Mutations in a nanobody designed against a Tylenchoidea mitochondrial inner membrane protease subunit

Target, a mitochondrial inner membrane protease subunit from Tylenchoidea (possibly a single domain): MQKSKIFLRRAIHATGIFCTCTAFFDLIGCPMSISGISMLPTLIPGDVVWISKIFSKPATGDIFVFTAPPDPTKNHIKRIVALEGDTARTKQGGRVLVPKNHIWVVSDNAKCPTVLDSRAYGPVNCGLIVGKATCLIWPPSRWSILKDRRNDEKAQIL

Starting nanobody, numbered sequentially along the chain: QVQLQESGGGLVQPGGSLRLSCAASGRIFSTYLLSWFRQAPGKEREFVATAKLSDGDTFYADSVQGRFTVSRDNAKNTVYLQMNSLKPEDTAVYYCAIQEGEDDDNGKFYWGQGTQVTVSS

Nothing here was measured experimentally; the structures and binding effects are all computational predictions.

1. F109Y was predicted to loosen engagement with the target. F109, in the binder's CDR3, had rested against target S35 and P45, whereas tyrosine kept S35 and lost P45. The added hydroxyl may have been hard to accommodate beside the nonpolar proline ring. The starting design remained the baseline.

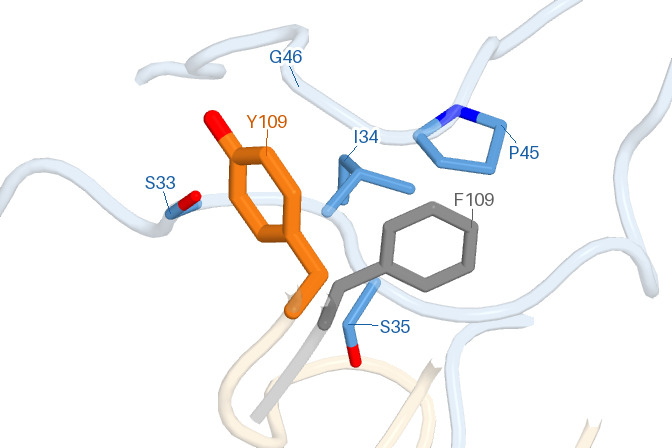
F109Y near target S35 and P45, with the old side chain in gray, the new one in orange and target residues in blue. Throughout, dashed lines are the polar contacts of just the one model drawn; the text goes by what most predictions agree on, which may be fewer bonds.

2. D103L weakened predicted binding and was not kept. This CDR3 aspartate had formed a salt bridge with target K74 and a backbone hydrogen bond to target H76. Leucine cannot pair with a charge, which may have mattered in this arrangement of the loop, but the variant could not be placed reliably enough to tell.

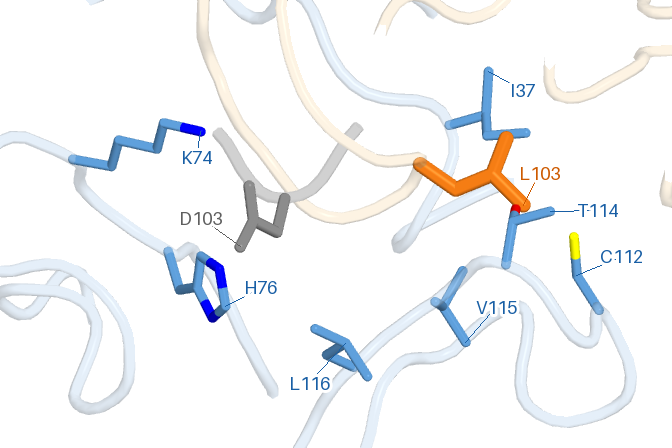
D103L superimposed on the earlier design's pose, near target K74 and H76.

3. The F59L variant showed greatly reduced predicted binding and was dropped. In CDR2, F59 had lain against the target loop residues K111, C112 and P113. The leucine variant had no dependable pose, but a flat aromatic ring plausibly covers that stretch better than a shorter, branched side chain.

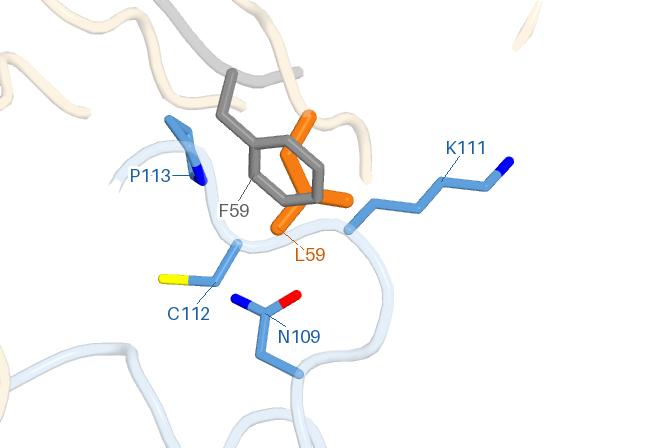
F59L beside target K111, C112 and P113.

4. With D104P, the binder was expected to hold the target more loosely. D104 in CDR3 had touched target K74 and made a backbone hydrogen bond to target S35. Proline instead made main-chain hydrogen bonds with target I37 and S38 and leaned on I37, T114 and V115, while binder F109 also reached I37. However, binder D105 and G107 lost backbone bonds to target S35, and D105 lost its bond to the target I77 backbone. The rigid residue seemed to reshape the loop at a net cost, and the baseline stood.

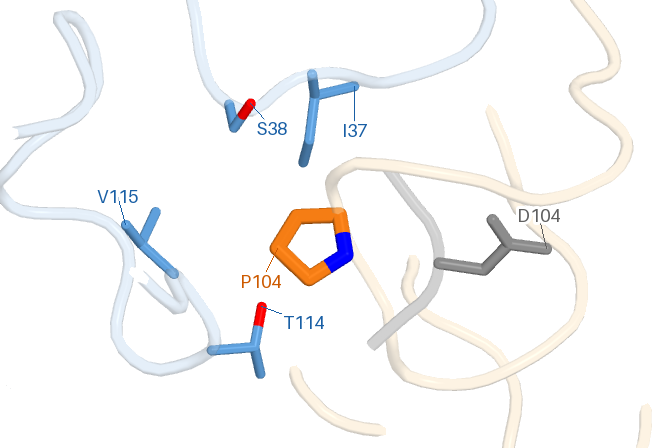
D104P near target I37, S38, T114 and V115, with the old binder superimposed on the new pose.

5. The G107T variant was predicted to associate far less readily than the baseline and was discarded. This CDR3 glycine had made a backbone hydrogen bond to target S35. The threonine variant's placement was uncertain, so I can only infer that the loop needs glycine's small size or conformational freedom here.

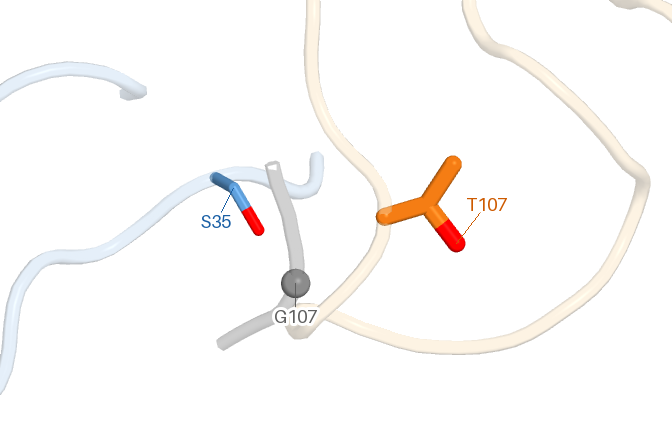
G107T next to target S35.

6. S35A+T50S+K52R+F109L sharply lowered predicted affinity and was not retained. The binder's own S35, in CDR1, had only grazed target I37. In CDR2, T50 had packed against I37 and K52 had no consistent partner, while F109 in CDR3 had touched target S35 and P45. Serine removes a methyl group from position 50, possibly thinning the cover over I37. With four mutations and no reliable pose, though, none could be singled out.

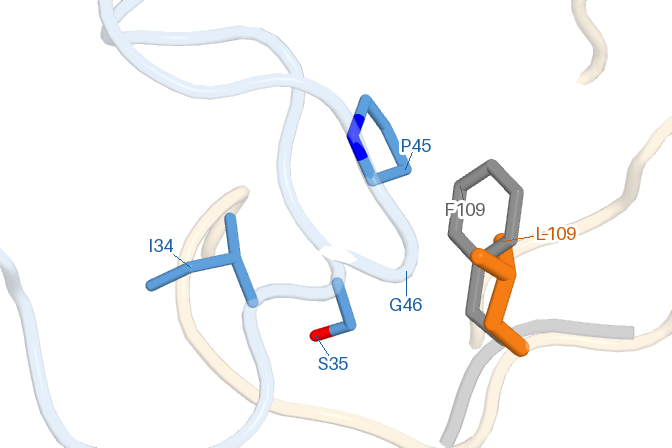
F109L near target S35 and P45, with the variant superimposed on the earlier design's pose.

7. D105T was predicted to intensify engagement greatly and became the baseline. D105 in CDR3 had been heavily involved, hydrogen-bonding with target S35, S38, N75 and I77, touching H76 and forming a salt bridge with K78. Threonine packed against target M32, V65 and I77, a nonpolar patch suited to its methyl group, and hydrogen-bonded with S35 and N75. Its neighbors changed partners too. Binder E102 gained a backbone bond to target H76 and contact with L116, while binder D103 gave up the K74 salt bridge and gained a backbone bond to target S35. These residues were taking over roles previously held one position later, so the benefit probably reflected a shift in the loop's register as well as the new side chain.

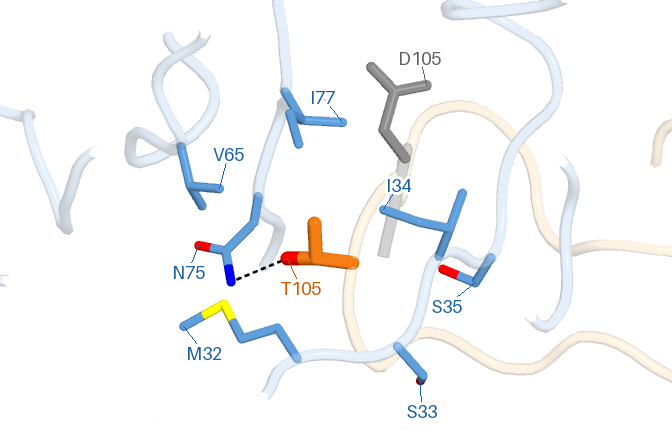
D105T among target M32, S35, V65, N75 and I77, with the old binder superimposed on the new pose.

8. Q99F+D103W+K108P+F109L, all in CDR3, strengthened predicted binding and were carried forward together. Q99 had hydrogen-bonded to the target S35 backbone, whereas phenylalanine spread across target S35, G36 and I37. W103 kept the aspartate's backbone bond to S35 and contact with target K74, but not its bond to the N75 backbone. K108 had lacked a regular partner, and proline merely brushed target S35. L109 preserved the contacts with target S35 and P45. Elsewhere, binder E102 lost target L116, and binder T105 lost V65 and its bond to S35. Added nonpolar coverage and a stiffer loop were plausible benefits, but no mutation was isolated.

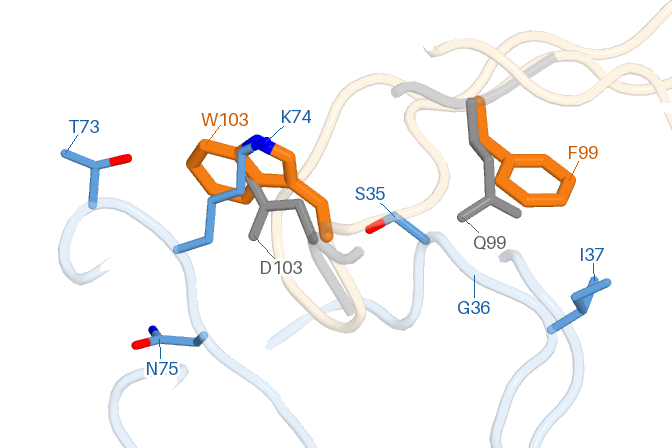
D103W and Q99F near target S35, G36, I37 and K74.

9. The E102Q variant showed improved predicted binding and became the new baseline. By this point E102 in CDR3 was forming a salt bridge with target K74. Glutamine instead hydrogen-bonded to target H76 through both backbone and side chain, bonded to the T114 backbone and packed against L116. An amide can donate as well as accept hydrogen bonds and is easier to bury than a carboxylate, which probably suited this spot. The gain came despite the loss of a salt bridge between binder D62 and target K111.

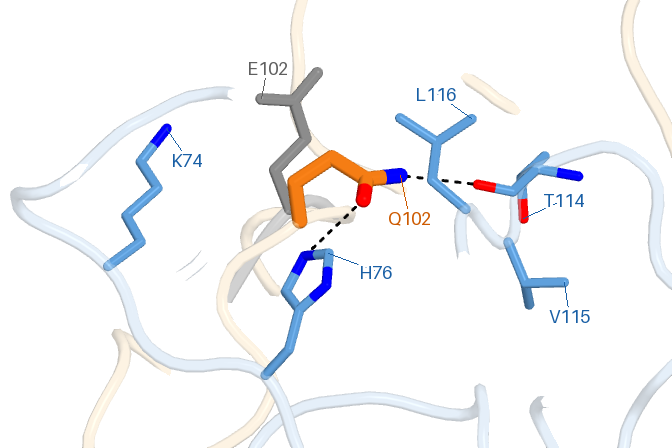
E102Q among target K74, H76, T114 and L116.

10. With G107I, the modelled binder held the target far more loosely, so glycine stayed. Isoleucine touched target S35 but lacked glycine's backbone bond to it. Binder E100 lost its salt bridge with target K74, and binder Q102 lost hydrogen bonds to H76 and the T114 backbone. New contacts from binder F59 to target N109, and from W103 to target A68 and D71, did not compensate. As with threonine, a β-branched side chain here probably distorted the loop.

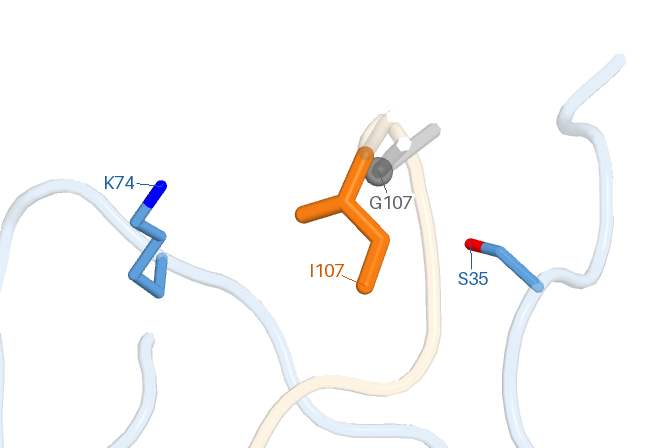
G107I near target S35 and K74.

11. The L109W variant was computed to associate much less readily and was set aside. Tryptophan retained leucine's contacts with target S35 and P45 and extended to G36 and I37. Meanwhile, binder F37 in the framework lost target I37, F99 lost target S35, and the E100 salt bridge to target K74 disappeared. The large indole apparently gained its contacts by crowding its neighbors.

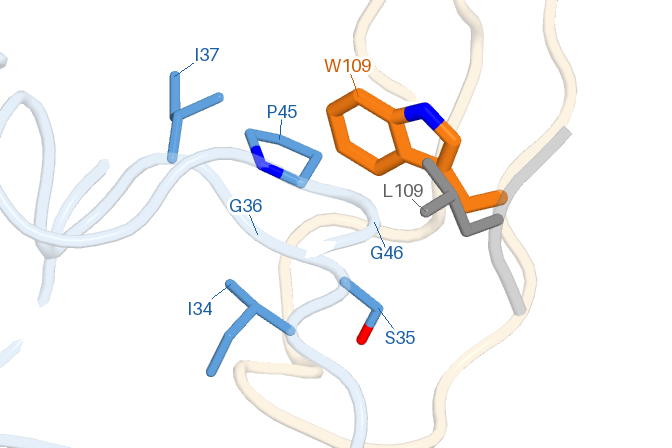
L109W against target S35, G36, I37 and P45.

12. S35T, in the binder's CDR1, left predicted affinity about the same, and the baseline was unchanged. Serine and threonine both just grazed target I37. Binder F37 lost its contact with that isoleucine at no evident cost, and the extra methyl group seemed to offer little.

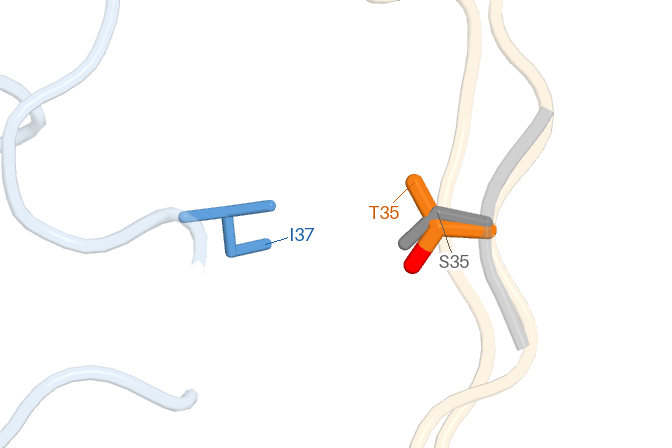
Binder mutation S35T beside target I37.

13. T105D was predicted to make engagement fade sharply, so threonine was retained. T105 had packed against target M32 and I77. The restored aspartate kept M32 and touched and hydrogen-bonded to N75, but lost I77 and did not recover its original salt bridge with K78. Binder W103 gained target A68 and D71, yet the binder's F37, E100 and Q102 lost their packing with target I37, salt bridge with K74 and side-chain bond to H76, respectively. Position 105 now faced a largely nonpolar surface, probably a poor home for a charge.

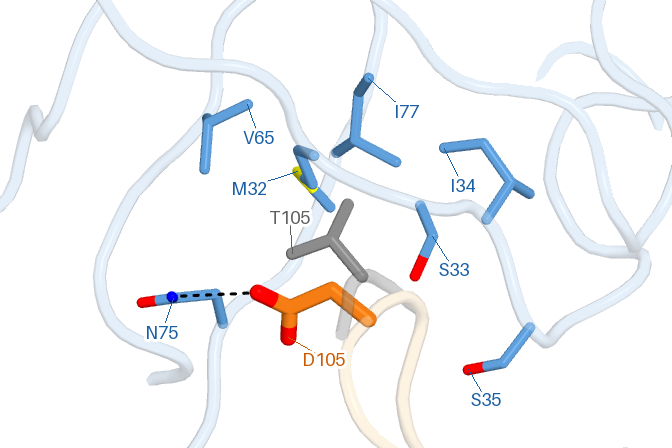
T105D near target M32, N75 and I77.

14. F99P weakened predicted binding and was not adopted. Phenylalanine had covered target S35, G36 and I37, while proline touched I37 and P45. Binder E100 and D104 gained main-chain hydrogen bonds with target S35 and G36, respectively. However, binder L33 lost target T114, and binder F37 and T50 lost target I37. Proline probably redirected the base of CDR3, and the new bonds did not appear to repay the lost packing.

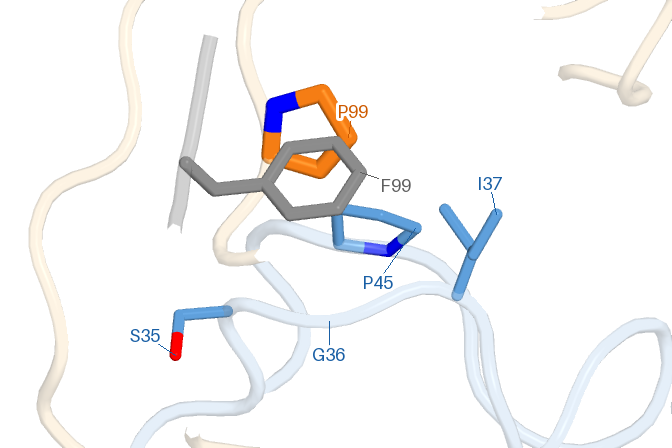
F99P near target S35, G36, I37 and P45.

15. The L33H+T58R+F59L+L109I variant showed much poorer predicted binding and was dropped. L33 in CDR1 had packed against target I37 and T114, which histidine only skimmed. In CDR2, R58 lost threonine's marginal contact with target P113, and L59 kept K111 but lost C112 and P113. I109 in CDR3 kept target P45 but lost S35. Binder D62 regained its salt bridge with target K111, while F37 lost target I37 and Q102 lost bonds to H76 and the T114 backbone. F59L had been damaging alone and was a likely contributor, though the other mutations may have added to the loss.

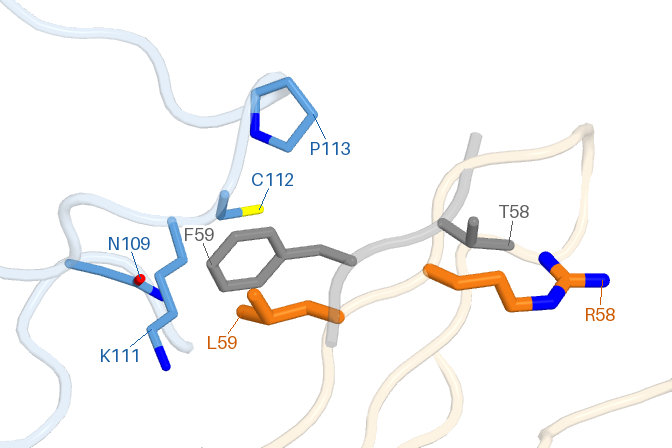
F59L and T58R near target K111, C112 and P113.

The best design came from variant 9 and carried Q99F+E102Q+D103W+D105T+K108P+F109L. It had a confidently modelled interface and far better predicted binding than the start.

Final sequence: QVQLQESGGGLVQPGGSLRLSCAASGRIFSTYLLSWFRQAPGKEREFVATAKLSDGDTFYADSVQGRFTVSRDNAKNTVYLQMNSLKPEDTAVYYCAIFEGQWDTNGPLYWGQGTQVTVSS

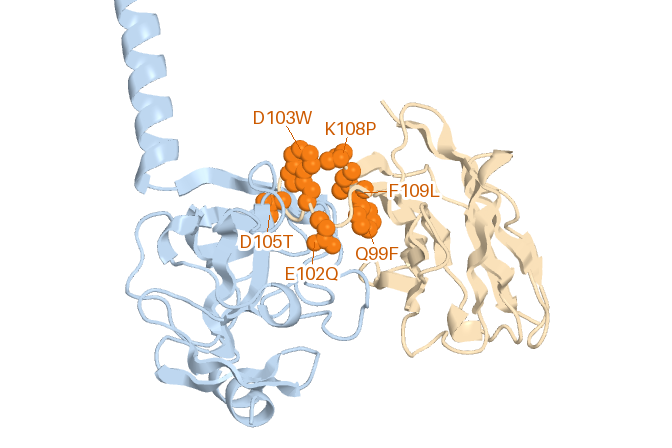
The whole final complex, with the target in pale blue, the binder in pale orange and side chains that differ from the start as orange spheres.

For this target, the predictions favor a CDR3 whose backbone hydrogen-bonds along target S33 and S35, helped by N106 and a glycine at 107. In the final model, binder D104 held the polar network that D105 had held at the start, including the salt bridge to target K78, consistent with a shift in register. Around that anchor, the models favor a small uncharged threonine at 105 against target M32 and I77, and a neutral amide at 102 for target H76 and T114. Binder E100 and W103 attended to target K74.

The rest of the favored interface is largely nonpolar, with an aromatic ring at binder 59 over target K111 to P113, phenylalanine at 99 over target S35 to I37, and a moderately sized hydrophobe at 109 against target P45. Binder L33, F37 and T50 surrounded target I37, while framework F47, W111 and E44 met target L40, P45 and R142, respectively. The individual contributions of W103, P108 and L109 remained unresolved.

The predictions argue against β-branched residues at binder 107, aspartate at 105, leucine at 59, tyrosine or tryptophan at 109, and proline at 99 or 104. Extra contacts at a mutated position were no guarantee of improvement when the rest of the loop lost its hold.